# Designing an antibody Fv against PurS, edit by edit

The target is phosphoribosylformylglycinamidine synthase subunit PurS, from Cyanobacteriota.

Target sequence: MSQKFNSRVYVTLRPSVLDTAGTAVESGLHQLGYQGVENVRIGKYIELSITAANKEEADQQLHAMCDQLLANPVIENYCFELIPVEE

Starting antibody, heavy chain then light chain, with each chain numbered sequentially from its first residue: VH: QVQLVQSGAEVKKPGASVKVSCKASGYTSTKSLISWVRQAPGQGIEWMGWIDTDGTLANYAQKVQGRVTMTTDRSTSTAYMDLRSLRSDDTAVYYCARDEPEKTSSSSSRIGMGVWGQGTTVTVSS VL: DVVMTQSPLSLPVTLGQPASISCRSSQSLVDFFGNILLNWFQQRPGQSPRRLIYKVSNRSSGVPDRFSGSGSGTDFTLKISRVEAEDVGFYYCMQEMYEPLTFGGGTKVEIK

Co-folded model of the target and the binder:
């Protein structure tokens, strides 16, 4: 018997890694007059569905997908949510 | 459990170059950062930079920028740190260190310098 | 660059007694999610450093529970509840919030 899960995956750069996209956005906001904005960081938000035997298997598959593709394991951290889908 | 084994001690003259190797063994299939630091005799620890295990991303400390190149060889699971134009104040023990993941049931983050090599003494003298 | 200042520089201790090492950063080490990116390392005589504590208070695998870390924002402490002979060596804090990664100057722990 298998179960379907919806997942939200959040991928962020490690704090120490320079975020050039974030820096560019921060500069743009300063030009628009938002001078109190600092430390802008850009990440990825990924939605997907997965079918697995149980939540533990879905968790393991999500870790594998993040490690292999969804995140760069060298410079990014990730977390995710698993939400069972009812009939 | 990953182990890092570094190349042996080196004695160099000013102006020369040194290339220190750092070979990973054990379960090394995961991508990571290899950081390089150095410790001069009787001194603290200075960060030199890092390279990813695939060799595609690197960042160097500004103090050694232009004199250092970090590389990897995936086929041998070995990272290298090449320091050029050596000076007497480059005399130090050089260490490699690998990040390790901290995984929870729904997250992963990298924690720096969890596994260290044994060190490579580099002596620069005239 | 973030300056990491340790005190004391030298810490003579009596076996079985507690020891405490302070570390101060020139900038907050708290990330957006509230993690505090401060680590502690031990370097025994003649050995490479080993990580004792990460994220202020988490012990690395294999580290005895007599080691504990605490702190906030810019002020951090490593405590050894009962010093043993094997605890002799240098202790370093390191921040992981900003590149370049920077270490404290070290604290030498020795048995008096």
């Amino acid at each position: 018997m298998s179960q379907k899960f919806n997942s939200r995956v959040y991928v962020t750069l490690r704090p120490s890694v320079l975020d050039t996209a974030g820096t560019a956005v921060e500069s743009g906001l300063h030009q628009l007059g938002y001078q109190g904005v600092e430390n802008v960081r850009i990440g990825k938000y990924i939605e997907l569905s997965i079918t697995a035997a149980n939540k533990e298997e879905a968790d393991q598959q999500l870790h594998a997908m993040c490690d292999q593709l969804l995140a760069n394991p060298v410079i990014e951290n990730y977390c995710f949510e698993l939400i069972p889908v009812e009939e | 459990q990953v182990q890092l084994v570094q190349s042996g001690a080196e004695v160099k003259k000013p102006g020369a170059s040194v290339k220190v190797s750092c070979k990973a063994s054990g379960y090394t299939s995961t991508k990571s950062l290899i950081s390089w630091v150095r410790q001069a005799p009787g001194q603290g620890i200075e960060w030199m930079g890092w390279i990813d295990t695939d060799g595609t991303l690197a960042n160097y400390a500004q103090k050694v920028q232009g004199r250092v190149t970090m590389t990897t060889d995936r086929s041998t699971s070995t990272a290298y740190m090449d320091l050029r134009s050596l000076r007497s104040d480059d005399t130090a023990v050089y260490y490699c260190a690998r990040d390790e993941p901290e995984k929870t049931s729904s997250s992963s983050s990298r924690i720096g310098m969890g596994v260290w090599g044994q060190g490579t003494t580099v002596t620069v003298s005239s | 660059d973030v300056v990491m200042t340790q005190s004391p520089l030298s810490l003579p201790v009596t076996l079985g007694q507690p020891a405490s090492i302070s570390c101060r950063s020139s900038q907050s080490l708290v990330d957006f999610f509230g993690n505090i990116l401060l680590n502690w390392f031990q370097q025994r005589p003649g050995q490479s450093p080993r990580r004792l504590i990460y994220k202020v208070s988490n012990r690395s695998s294999g580290v005895p529970d007599r080691f504990s870390g605490s702190g906030s924002g810019t002020d951090f402490t490593l405590k050894i509840s009962r010093v043993e002979a094997e605890d002799v060596g240098f202790y370093y804090c390191m921040q992981e919030m900003y590149e370049p990664l920077t270490f404290g100057g070290g604290t030498k722990v020795e048995i008096k």

Structures and outcomes alike are computer predictions, and none has been checked by experiment.

## Heavy-chain S107I and S108N

Both edits sit in the long third loop of the heavy chain, CDR-H3. In the parent sequence, S107 packs against target C79. Its neighbour S108 packs against target Y78 and pairs with it, backbone to backbone.

With I107 and N108 in place, predicted affinity is far lower, so the parent sequence stays as it was. Neither new residue is placed with any confidence against the target. Isoleucine is much bulkier than serine and may not suit the spot beside C79, but the edits came together and the contacts cannot separate them.

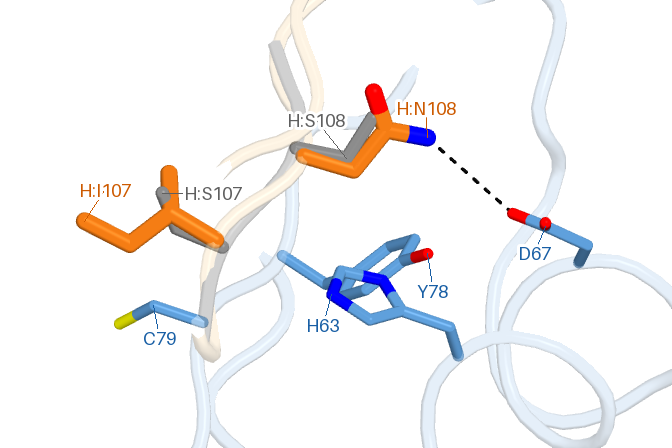
Close-up of heavy-chain S107I and S108N, with the old side chains in gray, the new ones in orange and target residues H63, D67, Y78 and C79 in blue. The close-ups each come from a single predicted structure, whose polar contacts are dashed; a bond that most other predictions lack is treated as absent in the text.

## Heavy-chain K103R and R110H

These edits fall at either end of the same loop. K103 packs on target H63 and forms a salt bridge with target D67. R110 packs on target R14, its side chain hydrogen-bonds to the backbone of P73, and its own backbone bonds to N77.

The modelled interface improves, and both edits enter the parent sequence. R103 keeps the salt bridge with D67 and adds hydrogen bonds to H63 and Y78. H110 packs on R14 and V74, and its side chain now bonds to the backbones of P73 and E76, while its backbone keeps N77. The backbone of heavy-chain S105 also gains a bond to H63. Arginine keeps lysine's charge and can form more hydrogen bonds, which probably helps, though histidine's share is unknown.

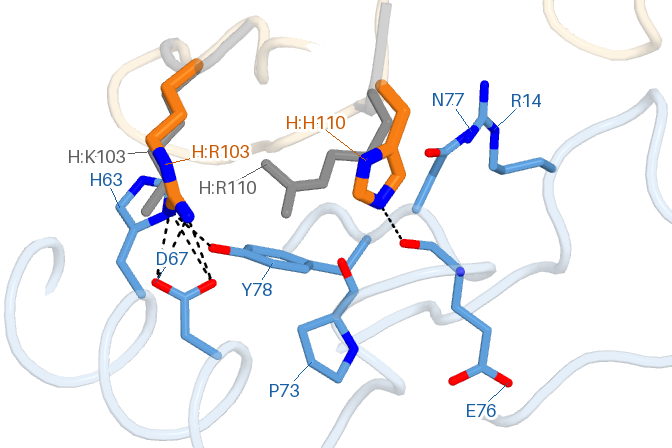
Close-up of heavy-chain K103R and R110H with target residues R14, H63, D67, P73, E76, N77 and Y78.

## Heavy-chain D52N

D52 lies in CDR-H2 and packs against target V74. The edit swaps its acid for the neutral amide of nearly the same size.

By the score, the edited design is inferior, and D52 stays. N52 packs on V74 just as the aspartate did, so the contacts do not explain the drop. The only substantial change is the lost negative charge, which may matter in a way the contact picture misses.

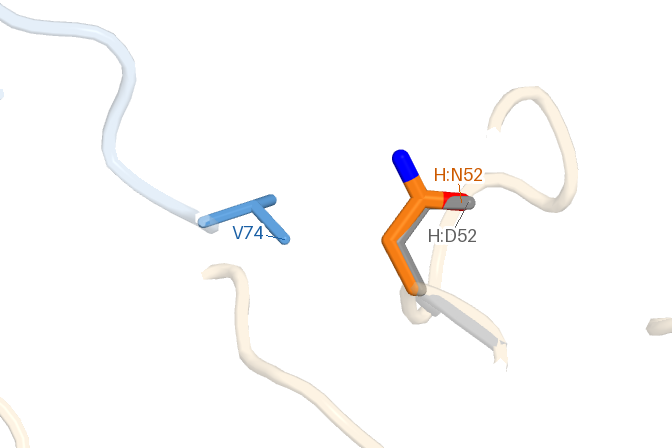
Close-up of heavy-chain D52N with target residue V74.

## Heavy-chain S105L with light-chain Y98L

In the parent sequence, the backbone of heavy-chain S105 hydrogen-bonds to target H63. Light-chain Y98, in CDR-L3, only grazes target S16. Both become leucine in this round.

Predicted affinity is lower, and neither edit is kept. L105 retains the backbone bond to H63, and L98 still just brushes S16. The one visible loss is next door, where light-chain M97 no longer packs on target P15. That may contribute, but the contacts leave most of the result unexplained.

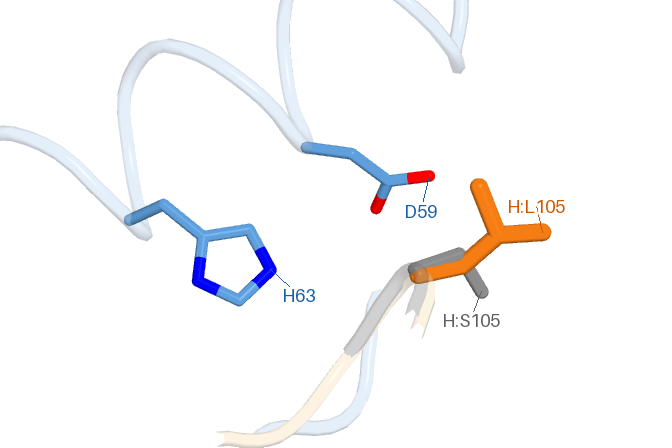
Close-up of heavy-chain S105L with target residues D59 and H63.

## Heavy-chain W50H with light-chain L37F

Heavy-chain W50, in CDR-H2, packs on target I75. Light-chain L37, in CDR-L1, packs on target P15. One edit shrinks an aromatic residue and makes it more polar, while the other introduces an aromatic ring.

The modelled interface deteriorates, and the parent sequence is unchanged. H50 makes no lasting contact with the target, whereas F37 still packs on P15. Nearby, heavy-chain K31 picks up V74 and heavy-chain L33 picks up R14. The lost cover over greasy I75 is the likelier cause, although the edits were not tested apart.

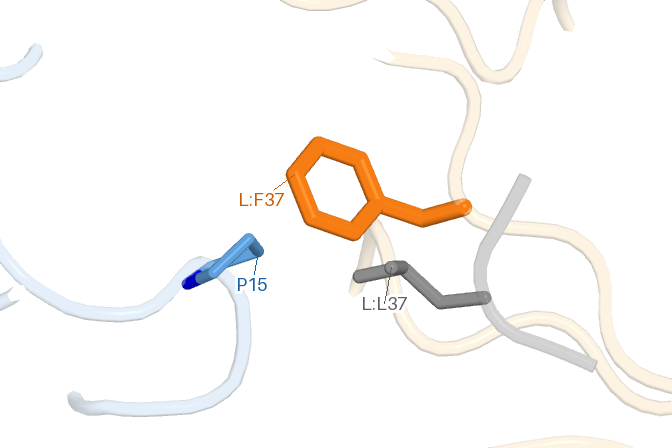
Close-up of light-chain L37F with target residue P15.

## Heavy-chain L33M

L33 sits in CDR-H1 and packs on target V74. Methionine is also hydrophobic, but its side chain is unbranched and more flexible.

This version is superior by the score, and M33 joins the parent sequence. The new side chain packs on both R14 and V74. Its flexibility probably helps it settle against the two, and since this edit was made alone, the gain belongs to it.

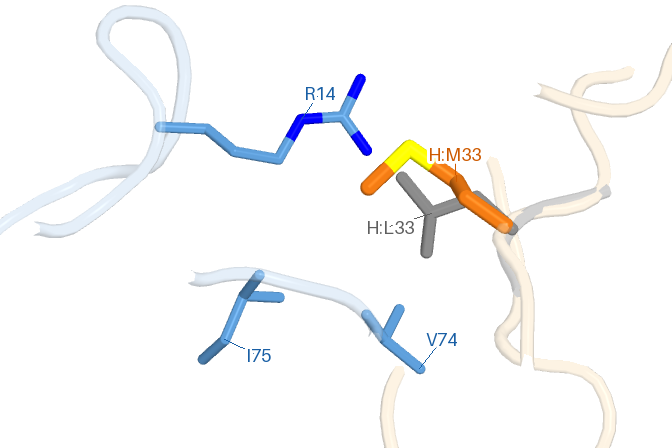
Close-up of heavy-chain L33M with target residues R14, V74 and I75.

## Heavy-chain S32G

Next to M33, S32 has only a glancing contact with target V74. Glycine removes its side chain altogether.

Predicted affinity hardly moves, and the parent sequence keeps its serine. G32 touches V74 as lightly as before, and heavy-chain H110 gains a further hydrogen bond to N77. The serine side chain apparently contributes little here.

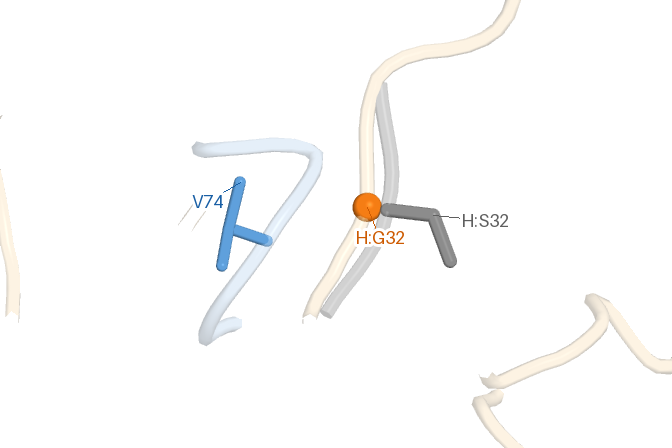
Close-up of heavy-chain S32G with target residue V74.

## Heavy-chain M113L with light-chain Y98Q

M113 lies near the end of CDR-H3 and has no steady contact with the target. Light-chain Y98 merely skims target S16.

The two designs are level by the score, so neither edit is adopted. L113 remains clear of the target, and Q98 touches S16 as faintly as tyrosine did. Light-chain E99 gains a backbone-to-backbone bond with S16, while light-chain M97 loses its packing on P15. The flat result fits two side chains that do little at the interface.

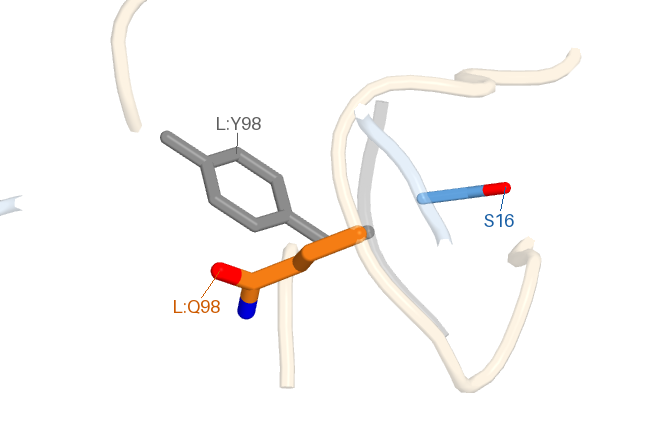
Close-up of light-chain Y98Q with target residue S16.

## Heavy-chain R103N and S105N

R103 holds a salt bridge with target D67 and hydrogen bonds to H63 and Y78. S105 reaches H63 through its backbone. Both become asparagine, which is polar but uncharged.

Predicted affinity falls steeply, and the parent sequence stands. Neither asparagine keeps a steady contact with the target. Heavy-chain S106 gains a hydrogen bond to D59 and H110 packs on P73, evidently without making up the difference. A neutral side chain cannot replace the salt bridge to D67, which is a probable part of the loss.

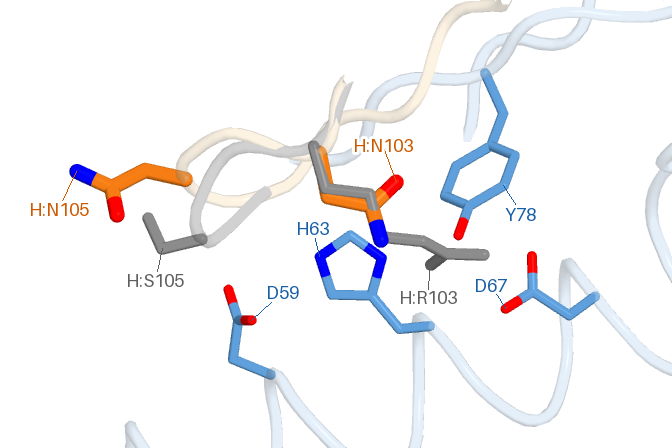
Close-up of heavy-chain R103N and S105N with target residues D59, H63, D67 and Y78.

## Heavy-chain S106F

S106 packs on target F80 and pairs with it backbone to backbone. Phenylalanine puts a large aromatic ring where there was a small polar side chain.

The modelled interface deteriorates, and S106 remains. F106 actually touches more of the target: it packs on K55, D59, F80 and L82, keeps the backbone pairing with F80 and adds a backbone bond to D59. Meanwhile, R103 loses its bond to Y78 and S105 its backbone bond to H63. The bulky ring may be gaining surface at its neighbours' expense.

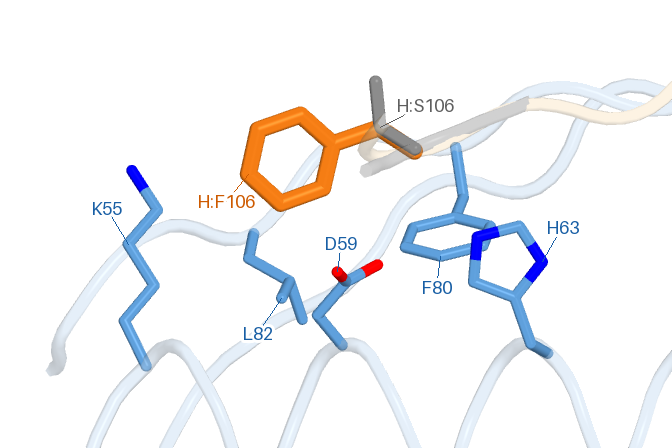
Close-up of heavy-chain S106F with target residues K55, D59, H63, F80 and L82.

## Heavy-chain S105R and S108K

Here two serines become long, positively charged residues. S105 contributes its backbone bond to target H63, while S108 packs on target Y78 and pairs with its backbone.

Predicted affinity is higher, and both edits are carried forward. R105 keeps the backbone bond but brings its charge close to target K55, which is also positive. K108 keeps both interactions with Y78 and adds a salt bridge to D67. The contacts do not settle which edit is responsible for the gain.

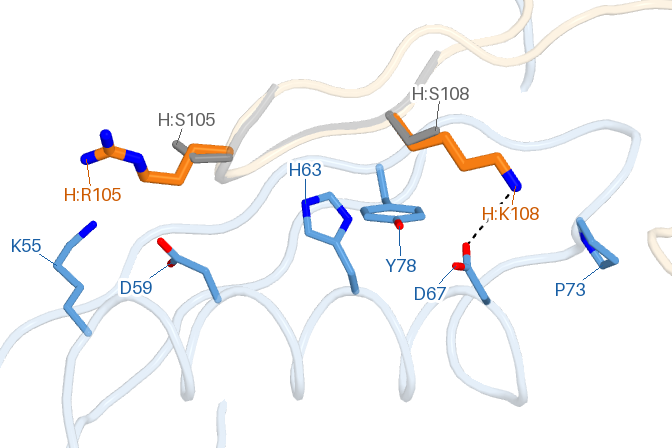
Close-up of heavy-chain S105R and S108K with target residues K55, D59, H63, D67, P73 and Y78.

## Heavy-chain L57F with light-chain M97W

Heavy-chain L57, in CDR-H2, packs on target I75. Light-chain M97, in CDR-L3, packs on target P15. Both edits bring in larger aromatic side chains.

By the score this pair is inferior, and the parent sequence stays. F57 covers V17 as well as I75, and W97 still packs on P15. Around them, heavy-chain W50 leaves I75 for R14, S16 and V17, heavy-chain M33 loses R14, and light-chain E99 loses S16. The added bulk may be pushing neighbours out of place, though which edit does so is unclear.

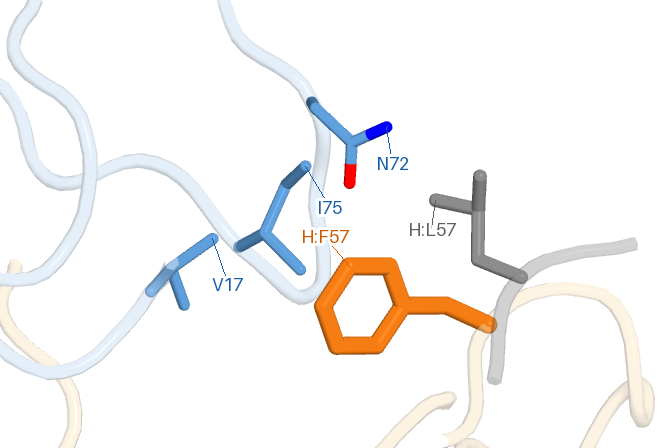
Close-up of heavy-chain L57F with target residues V17, N72 and I75.

## Heavy-chain S106A with light-chain M97W

This round pairs the tryptophan at light-chain position 97 with a different partner. Heavy-chain S106 packs on and backbone-pairs with target F80, and light-chain M97 packs on target P15.

Predicted affinity is lower, so neither edit is taken up. A106 preserves both interactions with F80, and W97 keeps P15. What disappears is the salt bridge between light-chain E96 and target R14, a loss that may contribute.

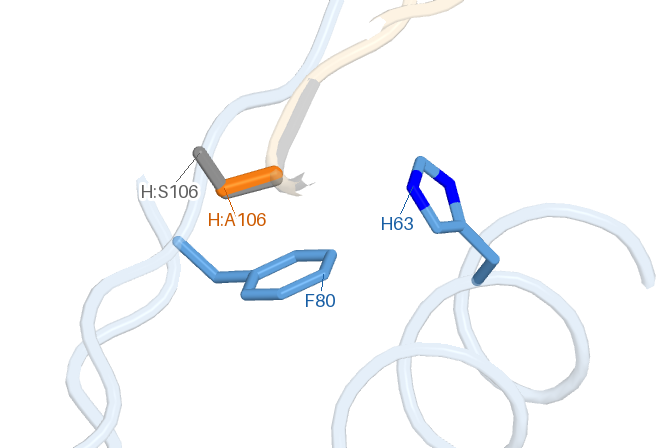
Close-up of heavy-chain S106A with target residues H63 and F80.

## Heavy-chain S106A with light-chain V56A

S106A appears again, now beside an edit in CDR-L2. Light-chain V56 has no steady contact with the target, while S106 has its packing and backbone pairing with F80.

The modelled interface is essentially unchanged, and the parent sequence keeps both original residues. A106 holds F80 as serine did, and A56 stays out of contact. Serine's hydroxyl seems dispensable, which makes sense if the backbone does most of the work.

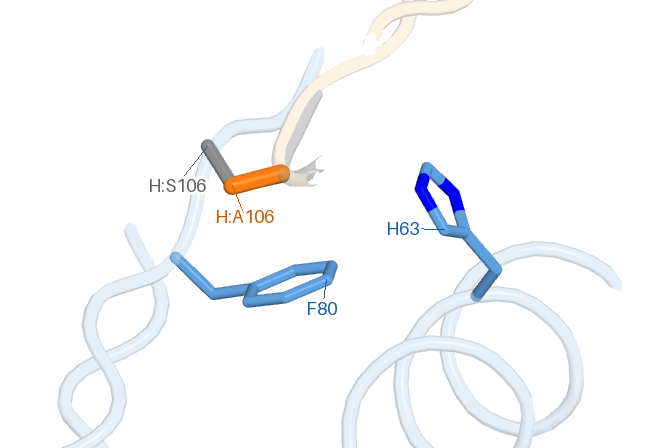
Close-up of heavy-chain S106A, made alongside light-chain V56A, with target residues H63 and F80.

## Heavy-chain M33L and H110Y

One edit returns position 33 to leucine; the other places a larger aromatic residue at 110. M33 packs on target R14 in the current parent sequence. H110 packs on R14 and V74, bonds through its side chain to the backbone of P73, and bonds through its backbone to N77.

The result is far inferior by the score, and both original residues stay. L33 packs on R14 and V74. Y110 keeps its two hydrogen bonds and packs on R14 and P73, but no longer on V74. Light-chain E96 also loses its salt bridge with R14. Tyrosine's extra size may disturb this crowded corner, though the two edits cannot be separated.

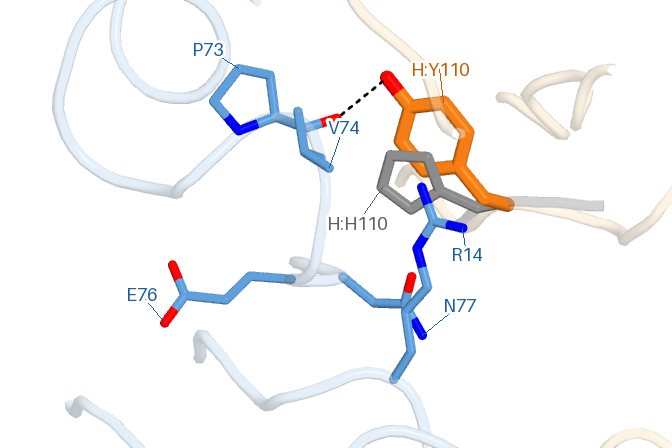
Close-up of heavy-chain H110Y with target residues R14, P73, V74, E76 and N77.

## Light-chain M97W

Now the light-chain tryptophan is tested by itself. M97 packs on target P15.

Predicted affinity is lower, and methionine stays. W97 also packs on P15, and no other contact changes, so the contacts do not explain the result. Tryptophan's rigid bulk may simply suit this position less well than flexible methionine.

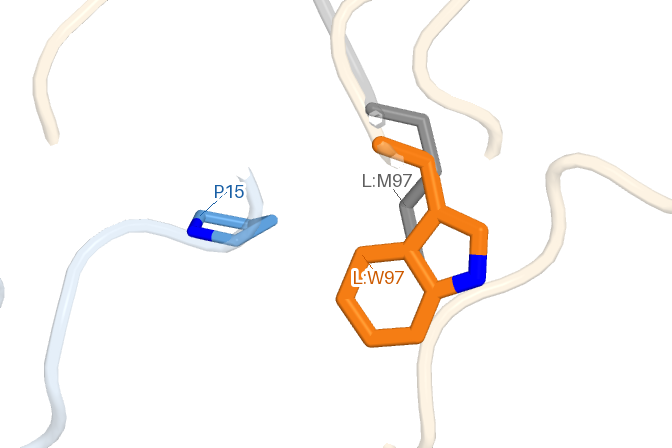
Close-up of light-chain M97W with target residue P15.

## Heavy-chain K108L

K108 forms a salt bridge with target D67, packs on target Y78 and pairs with its backbone. Leucine keeps some bulk but gives up the charge.

The designs come out about equal by the score, and lysine is retained. L108 keeps both interactions with Y78 but loses the salt bridge, and heavy-chain S109 no longer packs on N77. The salt bridge from position 108 therefore seems to add little, perhaps because R103 already pairs with D67.

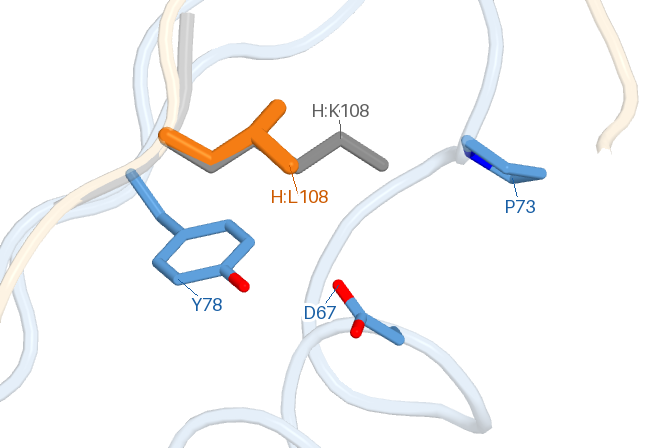
Close-up of heavy-chain K108L with target residues D67, P73 and Y78.

## The final design

The best design carries five edits, all in the heavy chain: L33M, K103R, S105R, S108K and R110H. Its predicted affinity is far higher than the starting antibody's, and its modelled interface is confident.

Final sequence: VH: QVQLVQSGAEVKKPGASVKVSCKASGYTSTKSMISWVRQAPGQGIEWMGWIDTDGTLANYAQKVQGRVTMTTDRSTSTAYMDLRSLRSDDTAVYYCARDEPERTRSSKSHIGMGVWGQGTTVTVSS VL: DVVMTQSPLSLPVTLGQPASISCRSSQSLVDFFGNILLNWFQQRPGQSPRRLIYKVSNRSSGVPDRFSGSGSGTDFTLKISRVEAEDVGFYYCMQEMYEPLTFGGGTKVEIK

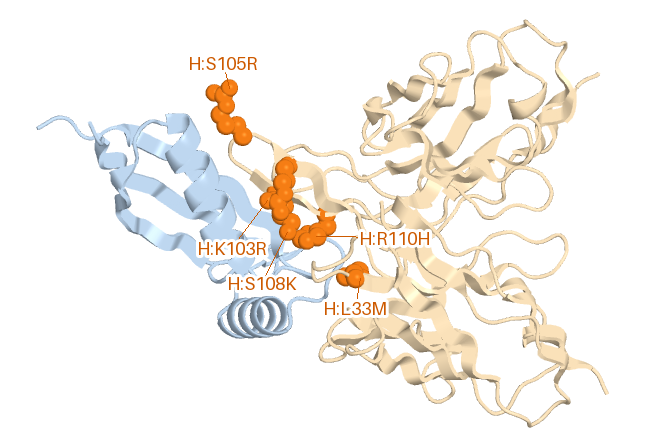
The whole final complex, with the target in pale blue, the binder in pale orange and the side chains that differ from the start as orange spheres.

## What this target wants from a binder

The predictions favor a CDR-H3 that lies along target residues N77 to F80 and pairs through its backbone with Y78 and F80. Heavy-chain position 106 should stay small: alanine does as well as serine in one pairing, while phenylalanine does worse alone. Position 107 probably wants a small residue too, though isoleucine was tried only alongside S108N. Position 108 is more forgiving, with lysine and leucine about equal.

At heavy-chain position 103, a long, positively charged side chain suits target D67. Arginine is the favored choice, and the neutral asparagine coincided with a large loss, though never on its own. Arginine at 105 arrived in a winning pair, so its own value is unproven.

Around R14 and V74, the predictions favor methionine over leucine at heavy-chain position 33 and aspartate over asparagine at 52. Histidine at 110 is part of the best design, and tyrosine there looks risky. Heavy-chain D99 and light-chain E96 offer negative charges to R14; neither was edited, but both are sensible to keep.

The hydrophobic patches want a fitting cover rather than the largest one. Tryptophan at heavy-chain position 50 appears to suit I75 better than histidine. Methionine at light-chain position 97 is favored over tryptophan against P15. The patterns to avoid are extra aromatic bulk in a spot that is already filled, and the loss of the charge that faces D67.